Mutating a minibinder against an OsmC-like protein from Trypanosomatidae

Target, the OsmC-like protein (possibly one domain of it): MDKALEMCSTSHAYDIARQEGIDVRDIKFTTTPEGAVQVMVDAPNATPLQIEQLGNRVQEECPVARMRKTQVSEKQAMKWMRLPDPYDR

Starting minibinder: SLVEDIVRDVREILRDSGESEEAVERVADFIRDLLRDFLREQGRRALSRRALIRLVNRIYRGLKDYPPMAFANILMAIFDHLEEYYRRQ

Predicted starting complex, target first:
Amino acid sequence: MDKALEMCSTSHAYDIARQEGIDVRDIKFTTTPEGAVQVMVDAPNATPLQIEQLGNRVQEECPVARMRKTQVSEKQAMKWMRLPDPYDR
Amino acid sequence: SLVEDIVRDVREILRDSGESEEAVERVADFIRDLLRDFLREQGRRALSRRALIRLVNRIYRGLKDYPPMAFANILMAIFDHLEEYYRRQ
Repeated sequence: MDKALEMCSTSHAYDIARQEGIDVRDIKFTTTPEGAVQVMVDAPNATPLQIEQLGNRVQEECPVARMRKTQVSEKQAMKWMRLPDPYDR
Repeated sequence: SLVEDIVRDVREILRDSGESEEAVERVADFIRDLLRDFLREQGRRALSRRALIRLVNRIYRGLKDYPPMAFANILMAIFDHLEEYYRRQ
């Protein structure tokens, strides 16, 4: 699940980003102790809201992400965030 | 072999999802050929993230007309086998 989720989600995210003109440099996945998946997207020309919306589209379009959503609790949800810029803190 | 072990899992996944034997063998042949090509392209190289994303893309396009759950299970089976195989290299 973990590797398939990551690669499928990454493939869809790059495709969606290309369609929307978002420059994605990298996508990082981290799993919390509770089992939630945090997805940090390095996208210098995107707002945090644009990245949240990108993640929503991935979770609707990626079959592995869709399947996972039916199998996990809200505490284990996949969350998509723009990678923090040190200056933005 | 790696490819035939994966193809055996693919057949089982599709049968469990209710596909006809004709569909099962069509997908099995597709996956077999795709994996043989992928492994030939990789040669002795370690699996890169980019190569795996391309693999996901090829599988997704060939399986778009099948249930999303079957695609997700097939993808997970492929990645489980590939990870084990390359861990032993």

All structures and outcomes here are computed from models of the binding interface, and none is measured.

1. F71L/N73K/M76E: predicted affinity declines from the starting design. In the binder's fourth helix, Phe71 lies against target Pro63, Asn73 grazes target Met67, and Met76 rests on target Met1 and Met67. The mutant shrinks an aromatic side chain and adds two charges near those methionines. It has no reliable bound pose, and the three effects can't be separated, so the starting sequence remains the working design.

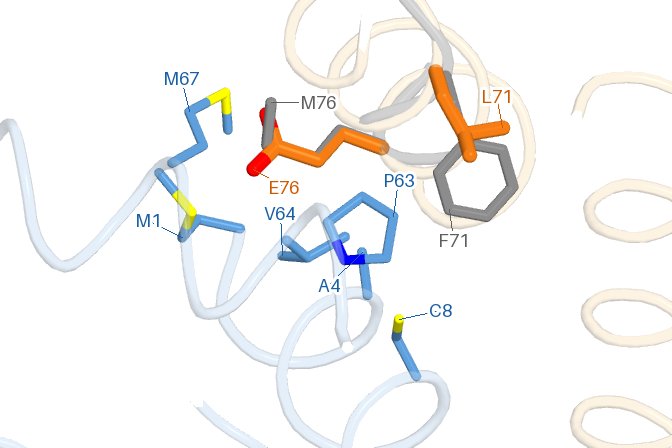
M76E and F71L overlaid on the earlier pose near target Met1, Pro63 and Met67, with old side chains gray, new ones orange and target residues blue. Throughout, dashed lines are the polar contacts of just the one model drawn; a bond that most other predictions lack is treated as absent in the text.

2. I53L earns a flag for a predicted affinity gain. Ile53, in the binder's third helix, contacts target Thr10 and Ser11, and leucine keeps both while also reaching target Met7. Binder Asn57 gains a hydrogen bond to target Ser11, though binder Val56 loses target Cys8. Leucine branches farther from the backbone, which probably suits this stretch of target helix better. This becomes the working design.

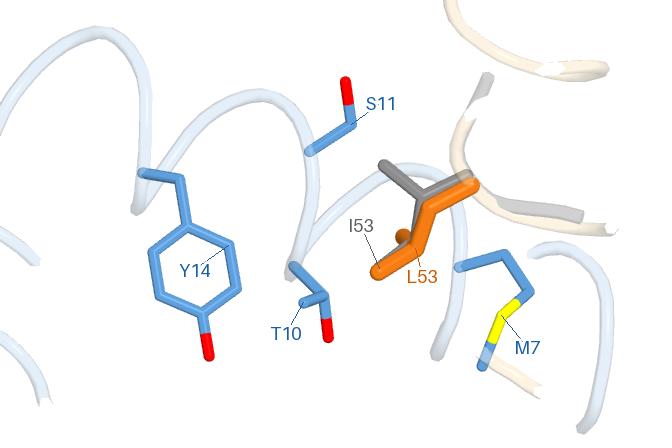
I53L beside target Met7, Thr10, Ser11 and Tyr14.

3. What happens to modelled binding with A72F is that it drops sharply. Binder Ala72, in helix 4, sits against target Pro63, Val64 and Met67, and with phenylalanine the complex can't be placed with confidence. When a lone methyl group already touches that much of the target, there is probably no room for a ring. Ala72 stays.

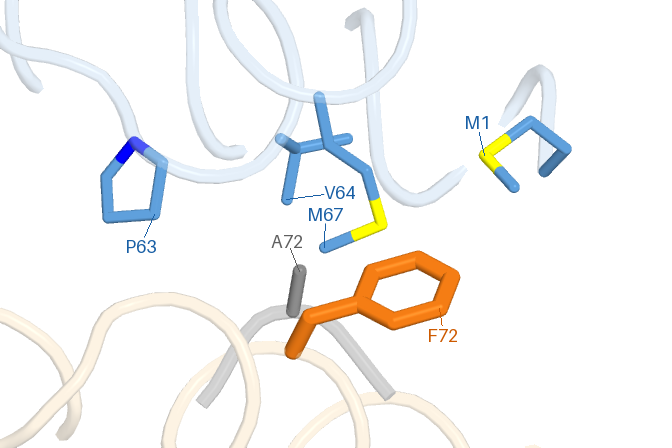
A72F among target Met1, Pro63, Val64 and Met67.

4. When introduced into this binder, L52F/F71L/A72L is predicted to impair binding severely. Binder Leu52 had rested on target Lys3 and Met7, while binder Phe71 and Ala72 shared target Pro63. No dependable pose emerges. Crowding at position 72 would fit the previous mutant, but a bulkier residue at 52 or the missing ring at 71 could also be responsible. All three are dropped.

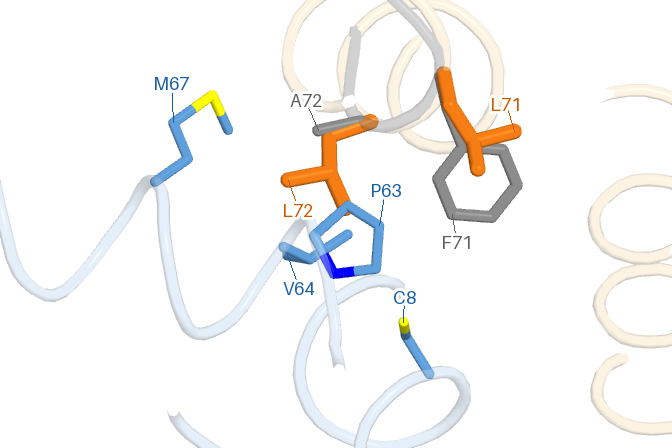
A72L and F71L overlaid on the earlier pose near target Pro63, Val64 and Met67.

5. For E83W, predicted affinity is far below the working design's. Binder Glu83, late in helix 4, lies against target Lys3, and the tryptophan mutant has no convincing pose. No salt bridge is modelled for this glutamate, but a flexible acidic side chain plausibly makes a better neighbour for lysine than a large, rigid ring does. Glu83 is kept.

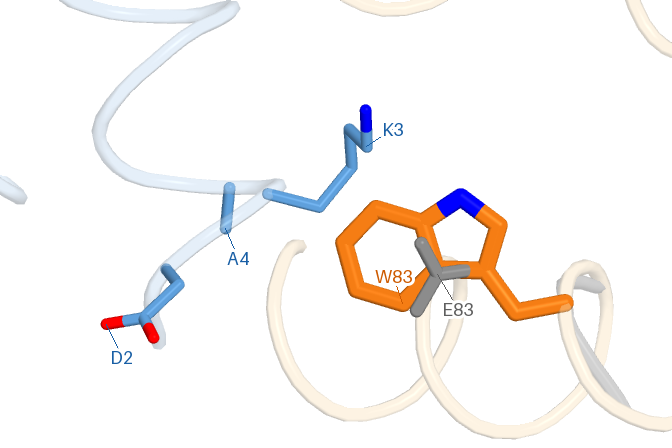
E83W overlaid on the earlier pose beside target Asp2, Lys3 and Ala4.

6. The flag on N57R is a predicted gain in affinity. Binder Asn57, in helix 3, had a hydrogen bond to target Ser11, whereas arginine only brushes that residue. The contacts don't explain the improvement, although they do suggest that this hydrogen bond is dispensable. Arg57 joins Leu53 in the working design.

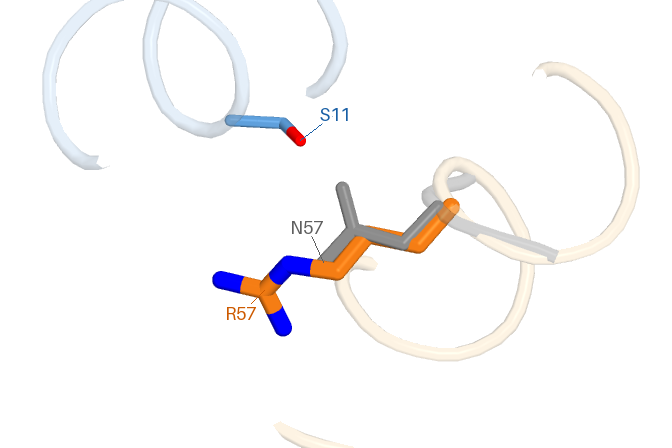
N57R next to target Ser11.

7. With Y60L/F79M/E83V, modelled binding goes down steeply. Binder Tyr60 had contacted target His12, binder Phe79 had covered target Lys3, Ala4 and Met7, and binder Glu83 had flanked that same lysine. The mutant removes two rings and a charge from separate parts of the interface, and its pose is uncertain. No single mutation can be blamed, and none is kept.

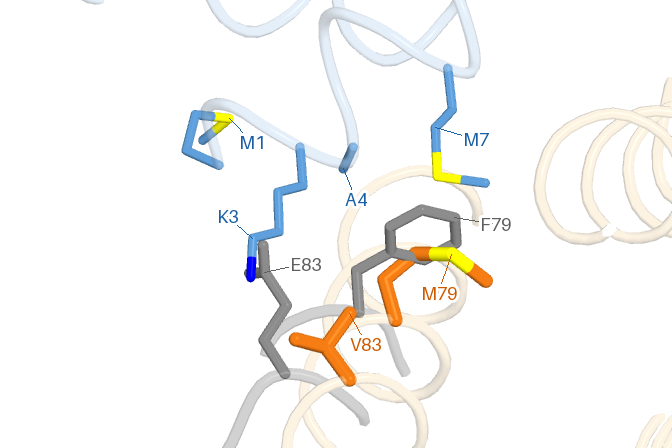
F79M and E83V near target Lys3, Ala4 and Met7.

8. Introducing V56M/L75Y/F79I is expected to weaken binding greatly. All three binder positions face the target's first helix: Val56 meets its Met7, Leu75 its Ala4 and Cys8, and Phe79 its Lys3, Ala4 and Met7. The model finds no trustworthy pose. Larger side chains at 56 and 75 may overfill the space, or the branched isoleucine may fit badly at 79. The working design is unchanged.

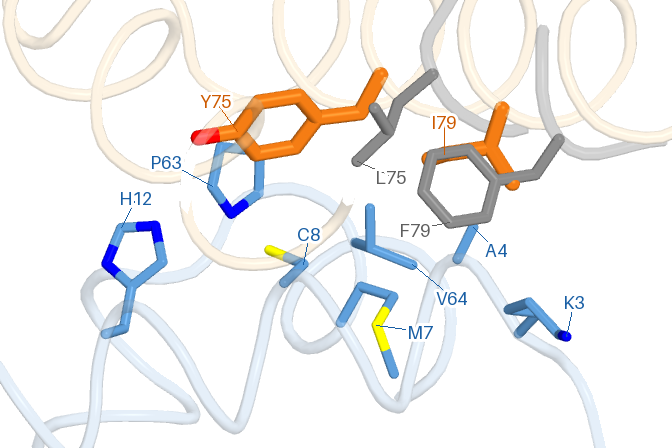
L75Y and F79I with target Lys3, Ala4, Met7 and Cys8.

9. L53T/F71M/F79L shows a large decline in predicted affinity. Threonine puts a shorter, more polar side chain where binder Leu53 spanned target Met7, Thr10 and Ser11. The other two mutations remove the rings that met target Pro63 and the target's Lys3, Ala4 and Met7 patch. Thinner packing overall may explain why no firm pose is found, but the individual effects are unknown. The set is discarded.

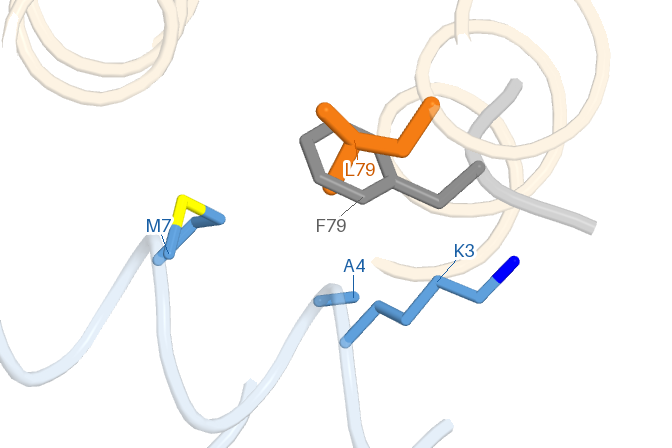
F79L facing target Lys3, Ala4 and Met7.

10. F79E is flagged for a large predicted affinity loss. Glutamate might seem a natural partner for target Lys3, but binder Phe79 also covers target Ala4 and Met7, and the mutant has no reliable pose. The likely problem is that a carboxylate must give up its water to sit on a mostly nonpolar patch. Phe79 stays in the working design.

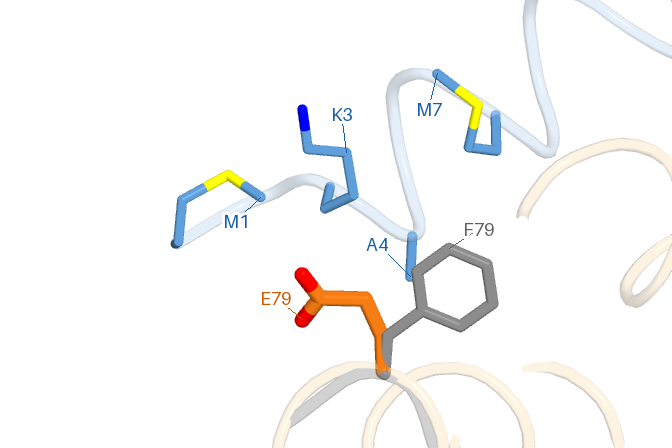
F79E overlaid on the earlier pose near target Lys3, Ala4 and Met7.

11. With L53Y, computed binding falls a long way. Binder Leu53 fits against target Met7, Thr10 and Ser11, while tyrosine leaves the model unable to settle on a pose. Since even the move from isoleucine to leucine mattered, this site appears sensitive to shape, and a long, flat aromatic side chain probably doesn't fit. Leucine is retained.

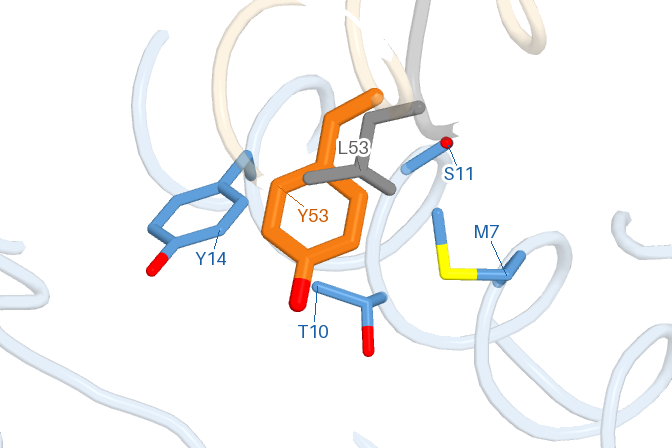
L53Y beside target Met7, Thr10, Ser11 and Tyr14.

12. Putting P68D into the binder is predicted to improve binding greatly. Pro68, in helix 4, touched only target Pro63. Aspartate keeps that contact, and it also lies against target Arg66 and forms a salt bridge with it. The surrounding packing shifts too: binder Val56, Tyr60 and Phe71 pick up target Cys8, Pro63 and Val64 respectively, while binder Leu52 loses target Lys3 and binder Ala72 loses target Pro63 and Val64. The new charge pair is the likeliest source of the gain, and Asp68 enters the working design.

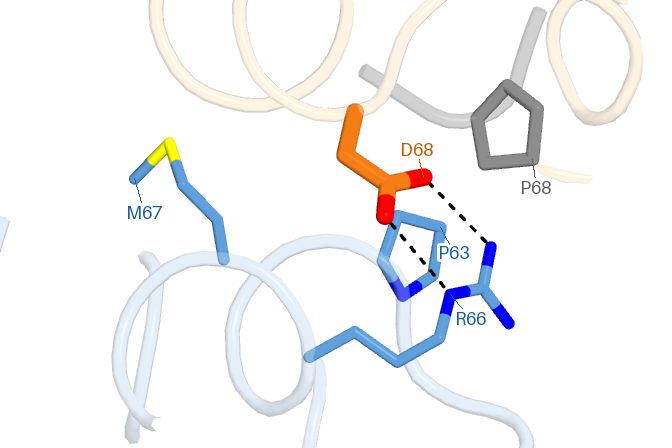
P68D with target Pro63, Arg66 and Met67.

13. For D68Q, the affinity prediction is a steep decline. Glutamine still touches target Pro63 but loses both the packing and the salt bridge with target Arg66. Among other shifts, binder Tyr60 leaves target His12, and binder Arg49 switches its salt bridge from target Glu6 to Asp26. Both neutral residues seen at position 68 fare much worse than aspartate, which suggests that charge matters more than polarity alone. Asp68 stays.

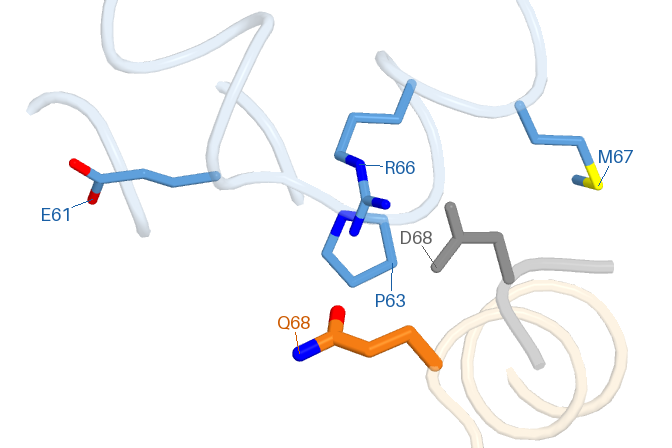
D68Q near target Glu61, Pro63, Arg66 and Met67.

14. F71L, this time alone, draws a flag for a predicted loss of affinity. Binder Phe71 reaches both target Pro63 and Val64, but leucine holds only Pro63. Binder Val56 and Leu75 also lose target Cys8 and Ala4, and a few contacts gained elsewhere evidently don't compensate. The ring seems to fill this hydrophobic spot better, so it is kept. Its removal may also have hurt mutants 1 and 4.

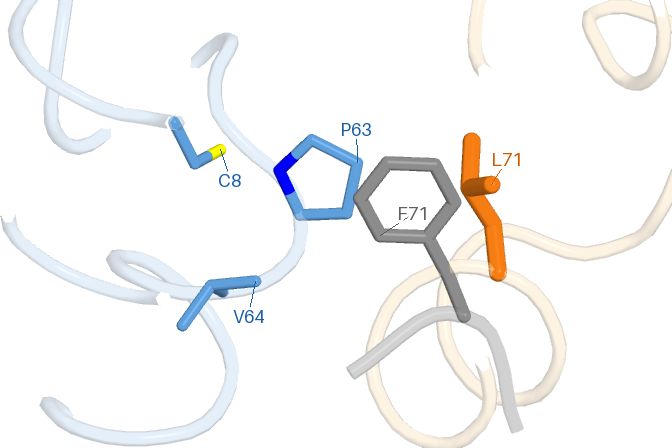
F71L with target Cys8, Pro63 and Val64.

15. Under L52H/L53F/D68H, modelled binding goes down heavily. Binder Leu52 and Leu53 had both rested on target Met7, and binder Asp68 had paired with target Arg66. No credible pose remains. An aromatic at 53 and removal of the acid at 68 have each been costly alone, so either could account for this, and it says little about His52. None is carried forward.

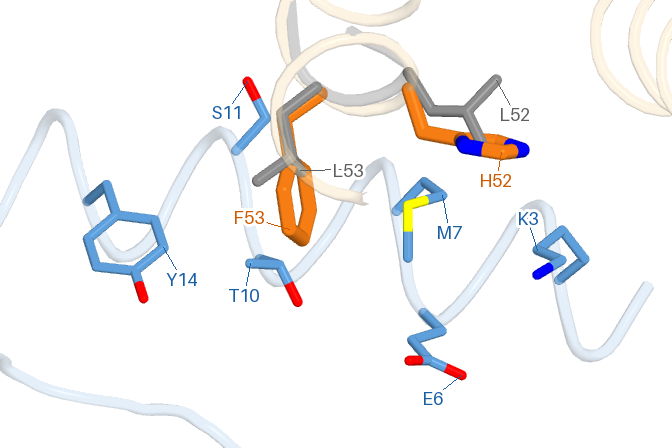
L53F and L52H overlaid on the earlier pose near target Met7, Thr10 and Ser11.

16. When introduced, E12R has essentially no effect on predicted binding. Position 12 is in the binder's first helix, and neither glutamate nor arginine makes a lasting contact with the target from there. A charge reversal away from the interface apparently matters little, and the working design keeps Glu12.

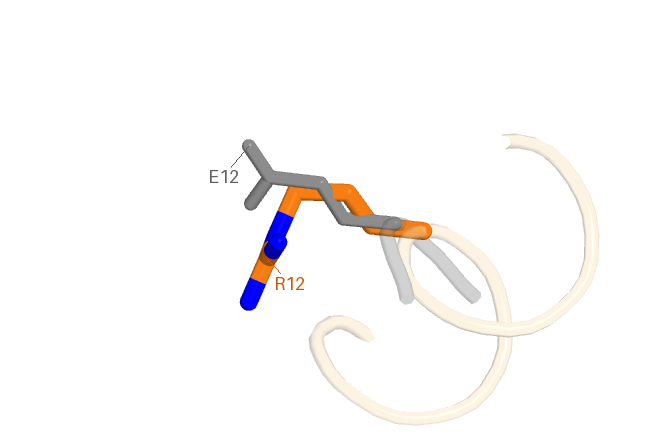
E12R, with no target residue close enough to be drawn.

17. With M76E alone, predicted affinity stays about level with the working design. Binder Met76 lay against target Met1. Glutamate keeps that contact and adds hydrogen bonds to the backbone of target Met1 and Ala4, while binder Ala72 regains target Val64. Backbone NH groups at the start of a helix are good partners for a carboxylate, but the cost of shedding its water may cancel the benefit. Met76 stays.

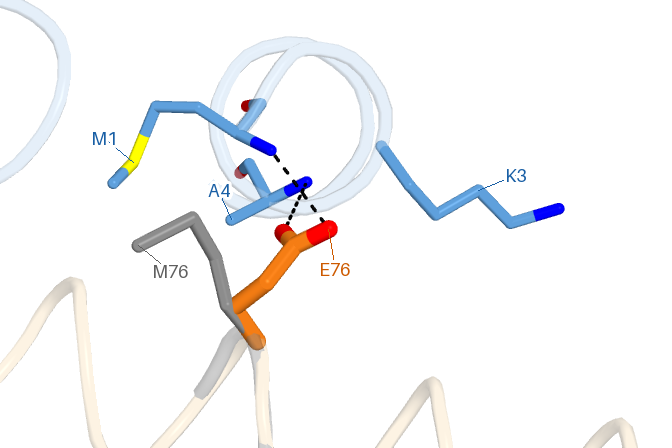
M76E beside target Met1, Lys3 and Ala4.

18. N73Y/M76E/F79L is flagged for a predicted gain in affinity. Binder Asn73 had no stable target contact, whereas tyrosine rests on target Met1, as binder Ala72 now does too. Glu76 again hydrogen-bonds to the backbone of target Met1 and Ala4, and it packs against both. Leu79 keeps target Lys3 and Met7 but gives up Ala4. Since M76E alone was neutral, the gain presumably needs Tyr73, Leu79 or some interplay among the three. F79L was also part of mutant 9, a reminder that a poorly scoring combination doesn't rule out each of its members. All three enter the working design.

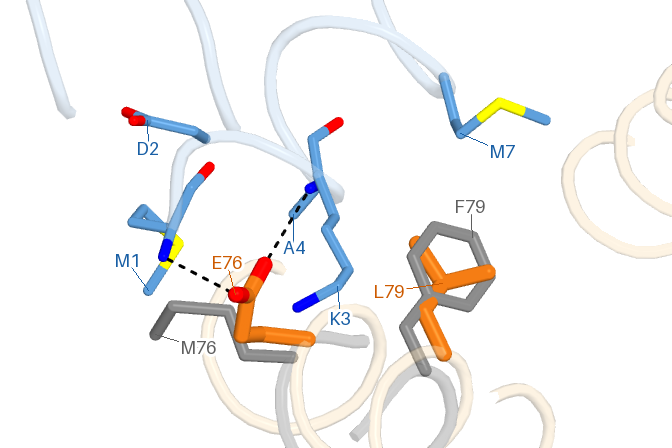
M76E and F79L with target Met1, Lys3, Ala4 and Met7.

The best design overall is mutant 18, which carries I53L/N57R/P68D/N73Y/M76E/F79L. It is predicted to bind far better than the starting design, and its interface is modelled with confidence.

Final sequence: SLVEDIVRDVREILRDSGESEEAVERVADFIRDLLRDFLREQGRRALSRRALLRLVRRIYRGLKDYPDMAFAYILEAILDHLEEYYRRQ

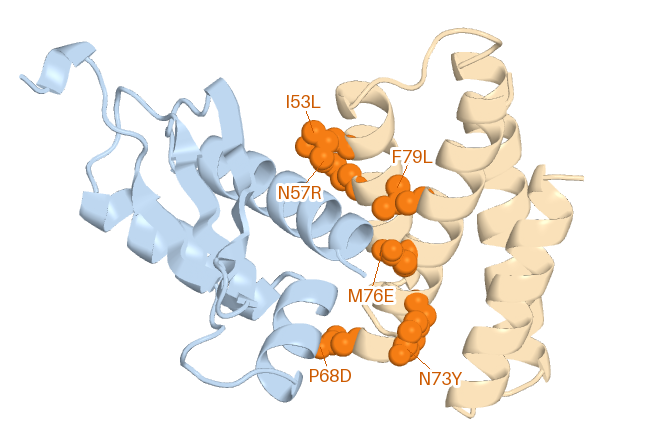
The whole final complex, with the target pale blue, the binder pale orange and the side chains that differ from the start as orange spheres.

For this target, the predictions favor a closely fitted hydrophobic face on binder helices 3 and 4, bordered by matching charges. Binder Leu52, Leu53, Val56 and Leu79 gather around target Met7, with binder Leu75 on target Ala4. Leucine is the best residue tried at 53, and either phenylalanine or leucine can serve at 79, depending on context. Around target Pro63, Val64 and Met67, the models prefer a ring at binder position 71 and a small residue at 72, with binder Tyr60 and Met69 completing the patch.

The clearest polar preference is aspartate at binder position 68, paired with target Arg66. In the final model, binder Arg49 also pairs with target Asp26 and hydrogen-bonds to the backbone of target Ile27, while binder Asp80 and Glu83 flank target Lys3. Binder Tyr73 and Glu76 cover the target's N-terminus, though they are favored only as a set with Leu79. Arginine at 57 beats asparagine for unclear reasons, and it ends up near the like-charged target Arg18.

The predictions argue against aromatic bulk at binder positions 53, 72 and 83, an acid at 79, a smaller side chain in place of Phe71, and losing the negative charge at 68.